Side-chain changes in a nanobody against N-acetylglutamate synthase

The surface covered by this nanobody lay near the amino terminus of a bacterial N-acetylglutamate synthase. It consisted of one face of a helix, with acidic, polar and hydrophobic side chains, together with a neighboring strand and the edges of nearby loops and a second helix. All structures and binding effects described here were computed, and none was measured.

Target sequence: MNIADLDEAASVHSLAFPRQTHSYEWLECSLSASPRFLCFVVEEECSVIGYIVWMQKSGFRPEAVLELEQLAVLPNRQGKGVGKNLIENSLPLVKEQLAKQGSTLKHVLVTTRADNVAQRLYRSTLGAEIEATISNLYSSDEVLMIARNVNGVSQCGYTGIGCKPPSNEKAER

Starting nanobody: QLQLVESGGGLVQAGGSMRLSCAASRNIINDYLGWHRQAPGKQRELVAKIYDGGIVYADSVKGRFTISRDNTKNTVYLQMNSLKVEDTAVYYCAAFDTEIHRKYWGQGTQVTVSS

Co-folded model of the target and the binder:
């Protein structure tokens, strides 16, 4: 995500979270707080249809704990694997960015409503499981899910043409 | 419905200038406006955008191109100075309606920069 994506990403936020306001300012604050926040978009035919926001939860440290702070997909694009693709395609780039800072990804936290669809997504993509239920946190009960020990990128994990790490190219749309 | 019609494209020598215009079929005061381009065999890329917090230019055109709007004429402009052969592309006007999340495109205008 870059500043040129904010208008369309804010439109996704407004439609996905209709009870929230100031969508542009919200995402602008997150985007400007790099590398504490790492923001990504997905496009279809040169239009943003979804975004994901990762946040440093533990602070900058050798074994980082991140929160999946937001995942949003246009309502008319939901149920089509866009959220799964956002998680699966952004996570390696998040790990690369952490590695540039001398950090590894330990745990991922995510809070969500007791919505079966969102919980299934986080379970299948991250291996997240329910750790706690927080009663009436915002407008209803929330579950805190934790994906533990999600460090899936290893310098010695490659079996192909030697132990070469992935490219360190920056995250891009 | 919004219709966008680009004009002002054509052939120009390197180092020259050209102004593109985009006429809108309705008031565009609440739309986010932009210019994109697509060179042969390449992906369409952003050139310039007017958004709620200001103006963004692609790094390749900063200091050479200027986007502007005239709300009384429902028109968006792209002033292109110091043109390079690498600026050769089809240029598209875009408008984005944030309330319904819809991007509208013009048909495009060819800009060809000769050396």
């Amino acid at each position: 995500m870059n500043i040129a994506d904010l208008d369309e990403a804010a439109s996704v936020h407004s439609l996905a979270f209709p009870r929230q306001t100031h969508s542009y300012e919200w995402l602008e604050c997150s985007l400007s707080a790099s590398p504490r926040f790492l923001c990504f978009v997905v496009e279809e035919e040169c239009s943003v249809i979804g975004y994901i926001v990762w946040m440093q939860k533990s602070g900058f440290r050798p074994e980082a704990v991140l929160e999946l702070e937001q995942l949003a997909v246009l309502p008319n694009r939901q149920g089509k694997g866009v959220g799964k693709n956002l998680i699966e395609n952004s996570l390696p780039l998040v790990k690369e960015q952490l590695a540039k800072q001398g950090s590894t990804l330990k745990h991922v936290l995510v809070t969500t409503r007791a919505d079966n669809v969102a919980q299934r997504l986080y379970r299948s993509t991250l291996g997240a499981e329910i750790e706690a239920t927080i009663s009436n946190l915002y407008s209803s009960d929330e579950v805190l899910m934790i994906a533990r020990n999600v460090n899936g990128v290893s310098q010695c994990g490659y079996t192909g043409i030697g132990c070469k790490p992935p490219s360190n190219e920056k995250a891009e749309r | 419905q919004l219709q966008l019609v680009e004009s002002g494209g054509g052939l120009v020598q390197a180092g020259g200038s050209m102004r593109l215009s985009c006429a809108a079929s309705r008031n565009i005061i609440n739309d986010y406006l932009g210019w994109h381009r697509q060179a042969p065999g390449k992906q369409r890329e952003l050139v310039a955008k007017i958004y709620d917090g200001g103006i963004v230019y692609a790094d390749s055109v900063k200091g050479r191109f200027t986007i502007s709007r005239d709300n009384t004429k429902n028109t968006v402009y792209l002033q292109m100075n110091s043109l390079k052969v690498e600026d050769t592309a089809v240029y598209y006007c875009a408008a984005f309606d944030t309330e319904i999340h819809r991007k509208y495109w013009g048909q495009g205008t060819q800009v060809t920069v000769s050396s």

Numbering runs sequentially along each chain and follows no antibody scheme. Each mutant was made from the baseline, meaning the best design up to that point, and was ranked against it.

The first mutant combined p.Tyr51Trp in CDR2 with p.His101Thr in CDR3. Binder Tyr51 had rested on target Ile3, while His101 had lain against target Glu8, Ser11, Leu15 and Leu74, hydrogen bonding to Ser11 and the Val48 backbone. The double change was predicted to hurt binding severely. No reliable complex emerged, and the effects of the two changes could not be separated.

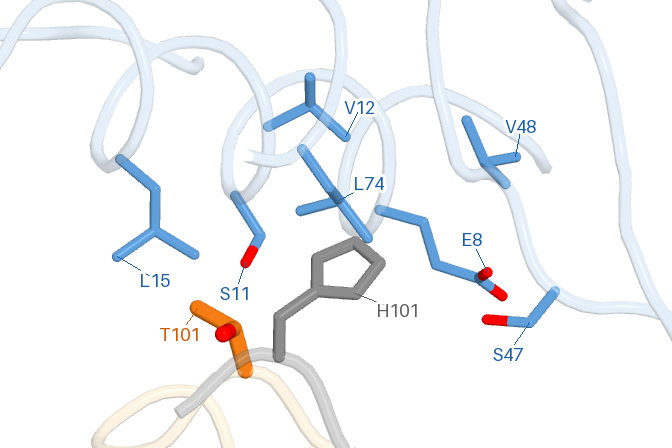
The p.His101Thr change laid onto the earlier pose, with the old side chain gray, the new one orange, and target residues including Ser11, Leu15 and Val48 blue. Each close-up shows one of several predicted models, with close polar atoms joined by dashes; the text follows the consensus of the predictions, so the two can differ.

Next, p.Val56Ile enlarged a CDR2 residue that had touched target Ile3, and p.His101Tyr replaced the histidine between the target's helix and strand. Our calculations indicated that the pair strongly disfavored complex formation. The nanobody could not be placed with confidence. Tyrosine may have been too long for the histidine's site, though the isoleucine could also have contributed.

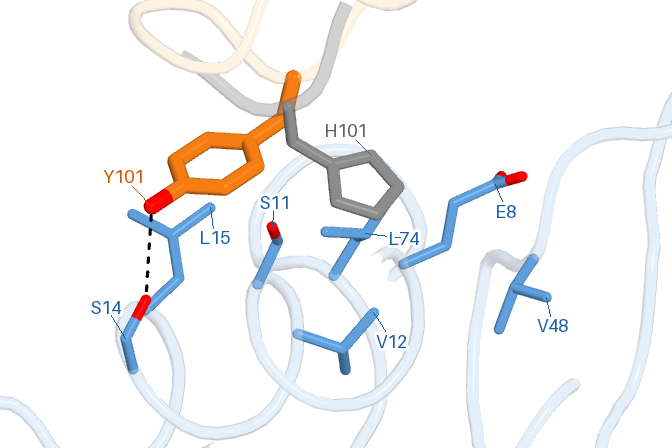
The p.His101Tyr change near target Glu8, Ser11, Leu15 and Val48.

In CDR1, p.Tyr32Phe removed the hydroxyl from a ring that had leaned on target Asp7. This variant was predicted to bind the target worse. Phe32 touched Asp7 and Tyr24, and binder Leu46 reached target Ala4. However, binder Arg44 left target Cys46, binder Tyr51 left Ile3, and binder Lys49 lost its salt bridge to Glu8. These scattered losses suggested a less favorable seating of the whole nanobody.

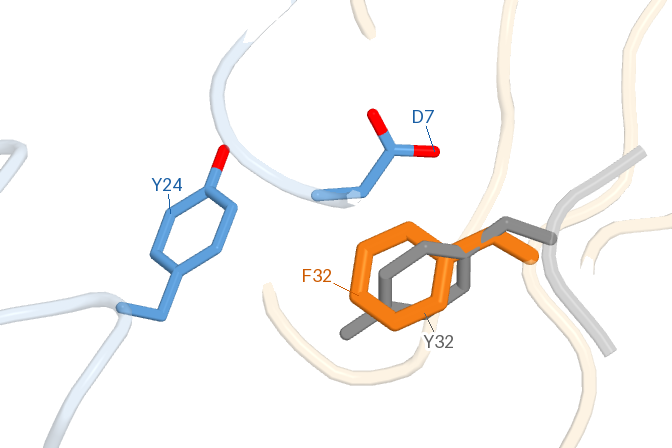
The p.Tyr32Phe change beside target Asp7 and Tyr24.

With p.His101Gly, the side chain that had reached target Ser11, Leu15 and Leu74 was removed altogether. On introducing it, we saw much looser predicted binding. The model gave no dependable arrangement of the two proteins. Since this change stood alone, the histidine looked like an anchor, although glycine may also have made CDR3 more flexible.

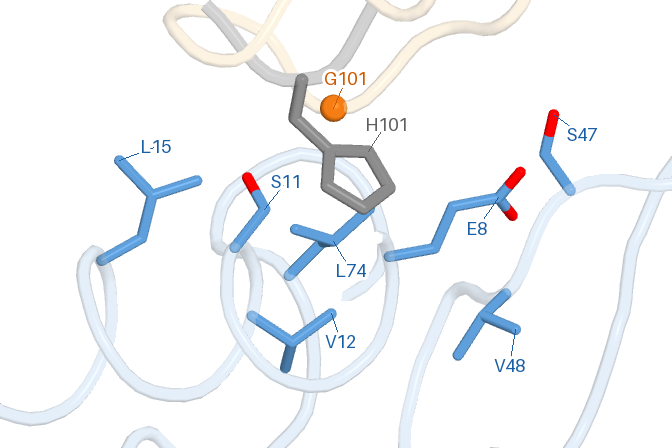
The p.His101Gly change amid target Ser11, Leu15, Val48 and Leu74.

The changes p.Tyr32Val and p.Tyr51Ser shrank the tyrosines that had contacted target Asp7 and Ile3, respectively. They left the nanobody a stronger predicted binder, and both entered the baseline. Val32 still touched Asp7, and Ser51 now hydrogen bonded to it, while binder Lys49 lost its salt bridges to Asp7 and Glu8. A short hydroxyl side chain is a good partner for a carboxylate, which may explain the gain, but neither change was tested alone.

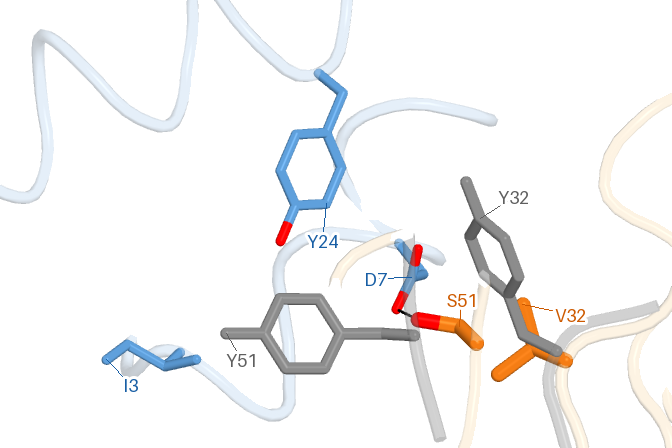
The p.Tyr51Ser and p.Tyr32Val changes with target Ile3, Asp7 and Tyr24.

On that baseline, p.Val32Asn altered the valine against target Asp7, and p.Lys49Phe replaced a CDR2 lysine bonded to the backbone of target Ala4. The combined change was predicted to hurt binding greatly. No trustworthy pose was found. Phenylalanine cannot donate the lysine's hydrogen bond, and asparagine made a nonpolar contact polar, so either could have been responsible.

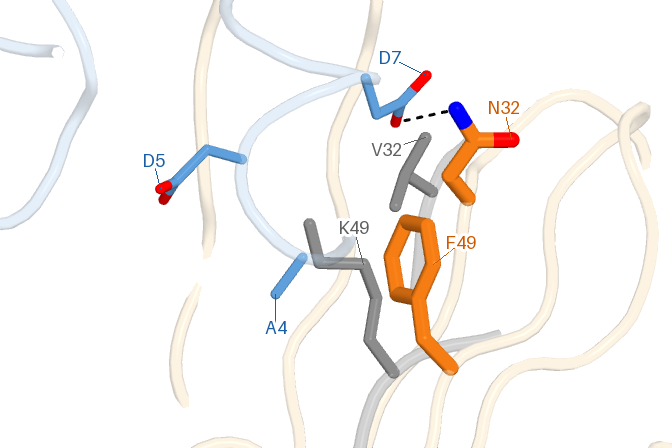
The p.Lys49Phe and p.Val32Asn changes near target Ala4, Asp5 and Asp7.

In CDR3, p.Thr98Pro changed a residue whose backbone had hydrogen bonded to target Ser11. The calculations indicated that it favored complex formation, and it was carried forward. Pro98 made the same backbone bond, so the contacts did not explain the gain. Proline restricts backbone rotation and may have held the loop closer to its bound shape.

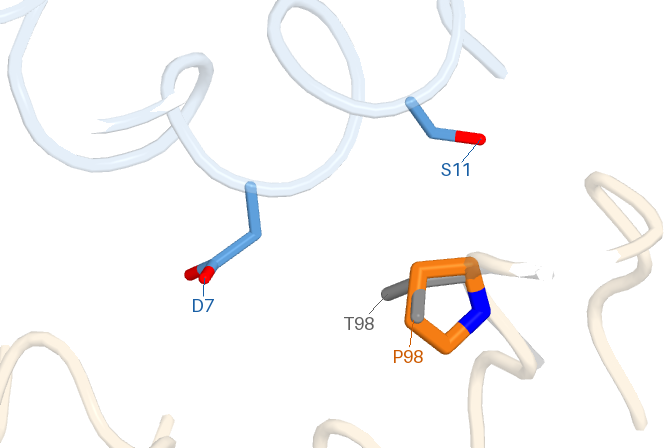
The p.Thr98Pro change beside target Asp7 and Ser11.

The p.Lys49Ser mutant shortened the lysine that had lain against target Ala4 and bonded to its backbone. It was modelled as binding the target worse. Ser49 kept no consistent contact with the target, probably because it was too short to span the gap.

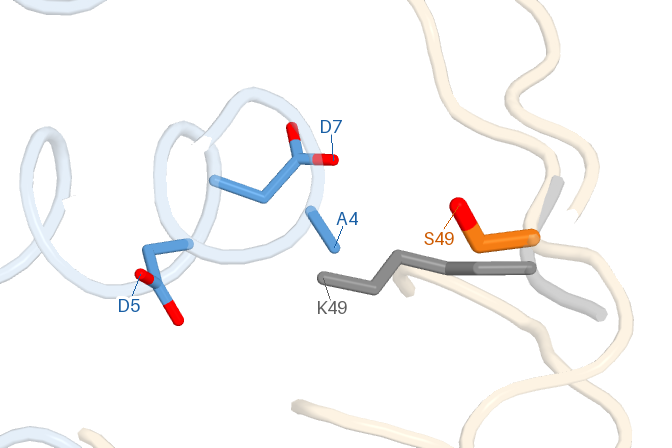
The p.Lys49Ser change with target Ala4, Asp5 and Asp7.

Two CDR3 changes, p.His101Met and p.Lys103Tyr, came together. In this baseline His101 had its earlier contacts plus a hydrogen bond to target Ser47, and Lys103 had a salt bridge to target Glu8 and a hydrogen bond to the Cys46 backbone. When both were introduced, computed binding became far looser. The complex had no well-defined pose. Both original residues had linked the helix to the strand or its adjoining loop, and losing either link might have been costly.

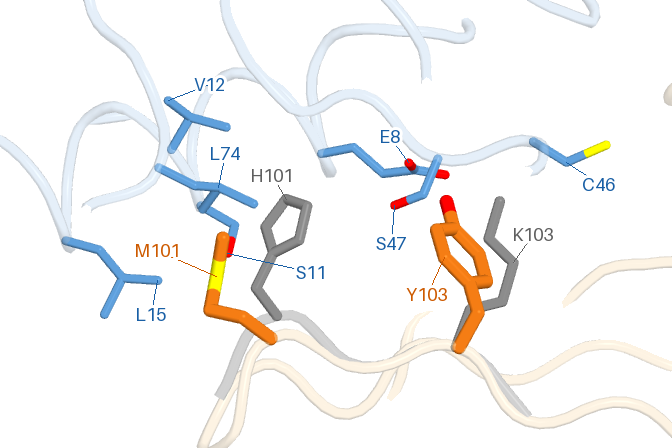
The p.His101Met and p.Lys103Tyr changes laid onto the earlier pose, near target Glu8, Ser11, Cys46 and Leu74.

Another mutant paired p.Asp52Pro, at a CDR2 position with no lasting target contact, with p.Phe96Leu, at a CDR3 ring that had covered target Glu8 and Ser11. This left a weaker predicted binder. Leu96 retained only Glu8, and Pro52 stayed clear of the target. Reduced coverage of the helix was a plausible cause, as was distortion of CDR2 by proline.

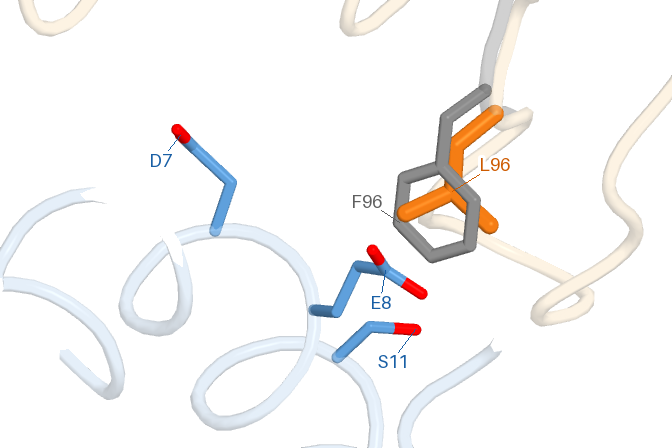
The p.Phe96Leu change beside target Asp7, Glu8 and Ser11.

With p.Lys49Arg, the residue contacting target Ala4 kept its charge but grew larger. The change was predicted to hurt binding. Arg49 preserved the bond to the Ala4 backbone, touched Asp7 and formed a salt bridge with Glu8, but neither it nor binder Val56 now packed against Ala4. The bulkier group may have disturbed a close fit that mattered more than the added charge pairing.

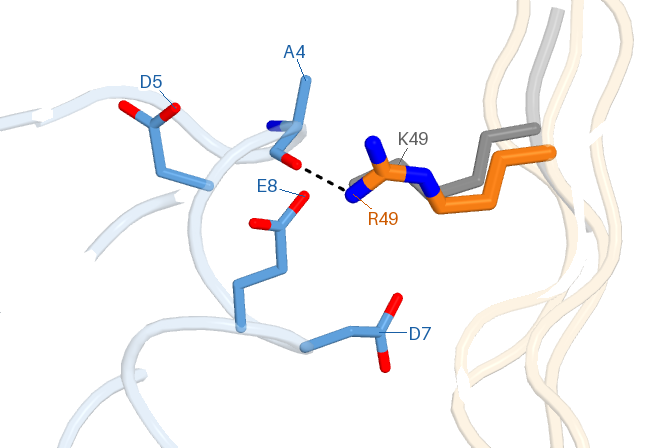
The p.Lys49Arg change among target Ala4, Asp5, Asp7 and Glu8.

The p.His101Trp mutant put a larger ring where histidine had contacted target Glu8, Ser11, Leu15, Ser47, Val48 and Leu74. According to the calculations, it strongly disfavored complex formation. Trp101 kept the Val48 backbone bond and lay against target Ser47, Val48, Ile49 and Leu74, but lost the helix contacts. Tryptophan has only one ring nitrogen and apparently could not fit so as to engage both sides.

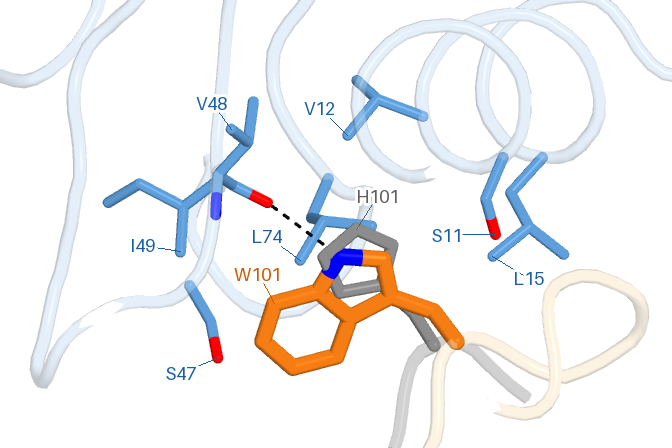
The p.His101Trp change with target Ser11, Ser47, Val48, Ile49 and Leu74.

Then p.Ser51Asp replaced the serine bonded to target Asp7, while p.Phe96Trp enlarged the ring over target Glu8 and Ser11. The variant was predicted to bind much worse. It could not be positioned reliably. Repulsion between the new aspartate and Asp7 was a likely problem, and the tryptophan may have added crowding.

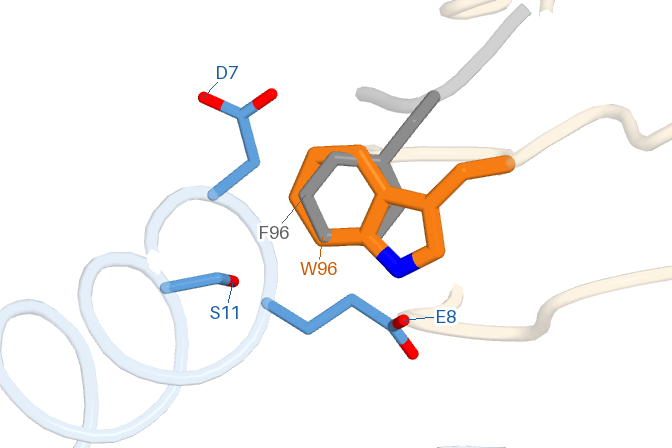
The p.Phe96Trp change near target Asp7, Glu8 and Ser11.

The single change p.Phe96Arg exchanged that same ring over Glu8 and Ser11 for a flexible, positively charged side chain. With it in place, we saw far looser predicted binding. No convincing complex formed despite the acidic target residues nearby, suggesting that this position needed a fitted nonpolar surface more than an opposite charge.

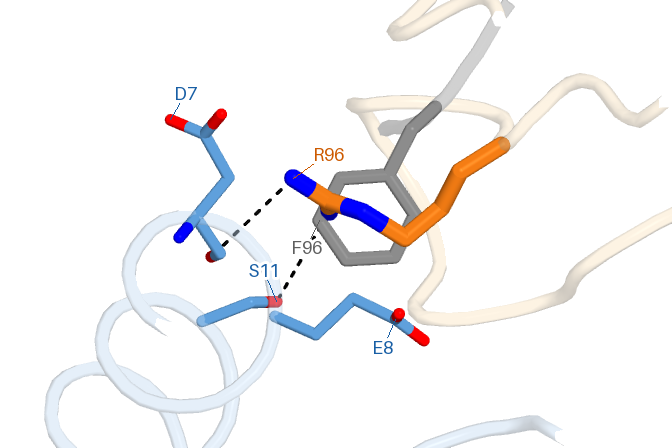
The p.Phe96Arg change with target Asp7, Glu8 and Ser11.

In CDR2, p.Gly53His added a side chain where glycine had only grazed target Tyr24. It left the nanobody a stronger binder in the predictions and joined the baseline. His53 rested against Tyr24 and hydrogen bonded to target Asp7. Being both aromatic and polar, the imidazole probably suited these unlike neighbors.

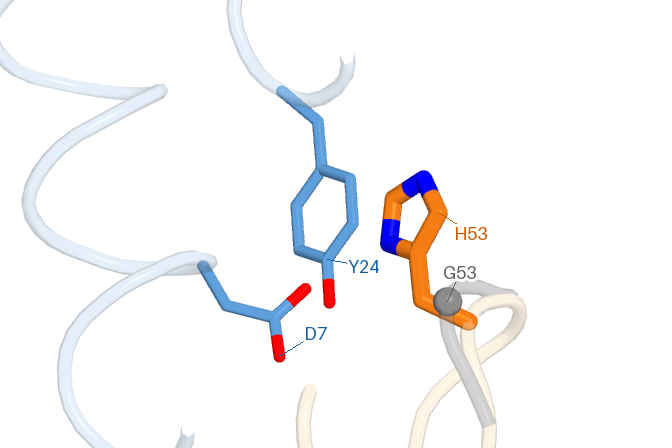
The p.Gly53His change beside target Asp7 and Tyr24.

Nearby, p.Ser51His put another imidazole in place of the serine bonded to target Asp7. The change was computed to hurt binding. His51 lay against target Tyr24, and neither it nor binder His53 hydrogen bonded to Asp7. Binder Lys49 gained contact and a salt bridge with Asp7, which apparently did not make up for those losses.

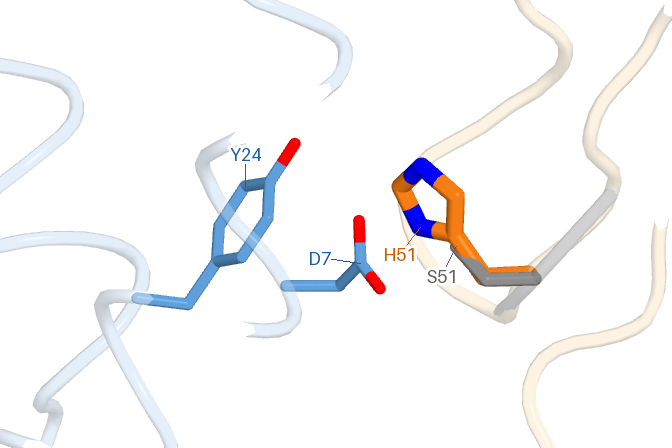
The p.Ser51His change near target Asp7 and Tyr24.

The p.His101Gln mutant substituted an amide for the ring that had touched target Glu8, Leu15 and Leu74 and bonded to Ser11 and the Val48 backbone. Our calculations indicated that it greatly disfavored complex formation. Gln101 retained the Ser11 bond and both leucines but lost Glu8 and the Val48 bond. Whereas tryptophan had let go of the helix, glutamine let go of the strand, suggesting that both had to be held.

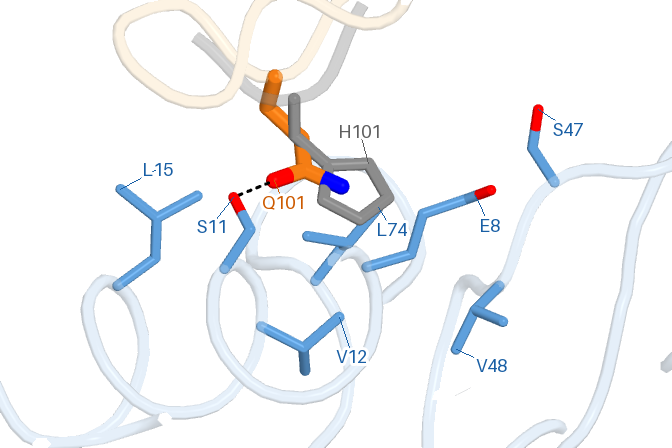
The p.His101Gln change amid target Glu8, Ser11, Leu15, Val48 and Leu74.

The best design in the series carried p.Tyr32Val, p.Tyr51Ser, p.Gly53His and p.Thr98Pro. It ranked far above the start in predicted binding, and its interface was modelled with confidence.

Final nanobody: QLQLVESGGGLVQAGGSMRLSCAASRNIINDVLGWHRQAPGKQRELVAKISDHGIVYADSVKGRFTISRDNTKNTVYLQMNSLKVEDTAVYYCAAFDPEIHRKYWGQGTQVTVSS

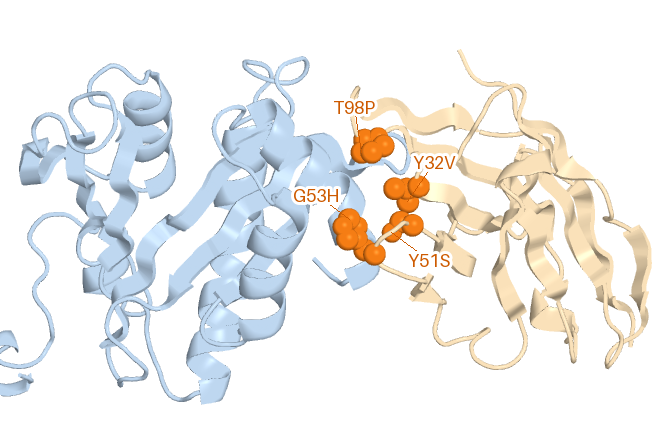
The whole final complex, with the target pale blue, the binder pale orange, and side chains that differ from the start as orange spheres.

For this target, the predictions favored above all a CDR3 that joined the amino-terminal helix to the neighboring strand. Binder His101 did so by bonding to target Ser11 and the Val48 backbone while touching Leu15 and Leu74, and every mutant lacking it fared far worse. Phenylalanine was preferred at binder position 96, over target Glu8 and Ser11, and proline at 98. Binder Lys103 linked target Glu8 to the Cys46 backbone, and framework Arg44 and Trp105 lay against Cys46, although the separate contributions of these three were not tested.

Around target Asp7, the predictions favored compact residues and hydrogen bonding, supplied by binder Val32 and Ser51 as a pair and by His53, which also reached target Tyr24. Lysine suited binder position 49, where it bonded to the target Ala4 backbone and, in the final model, paired with Glu8, while binder Val56 covered Ile3 and Ala4. The calculations argued against replacing His101, putting arginine at 96, putting serine or arginine at 49, or exchanging Ser51 for histidine. Even on this acidic helix, an added salt bridge did not improve predicted binding when it came at the expense of close packing or existing hydrogen bonds.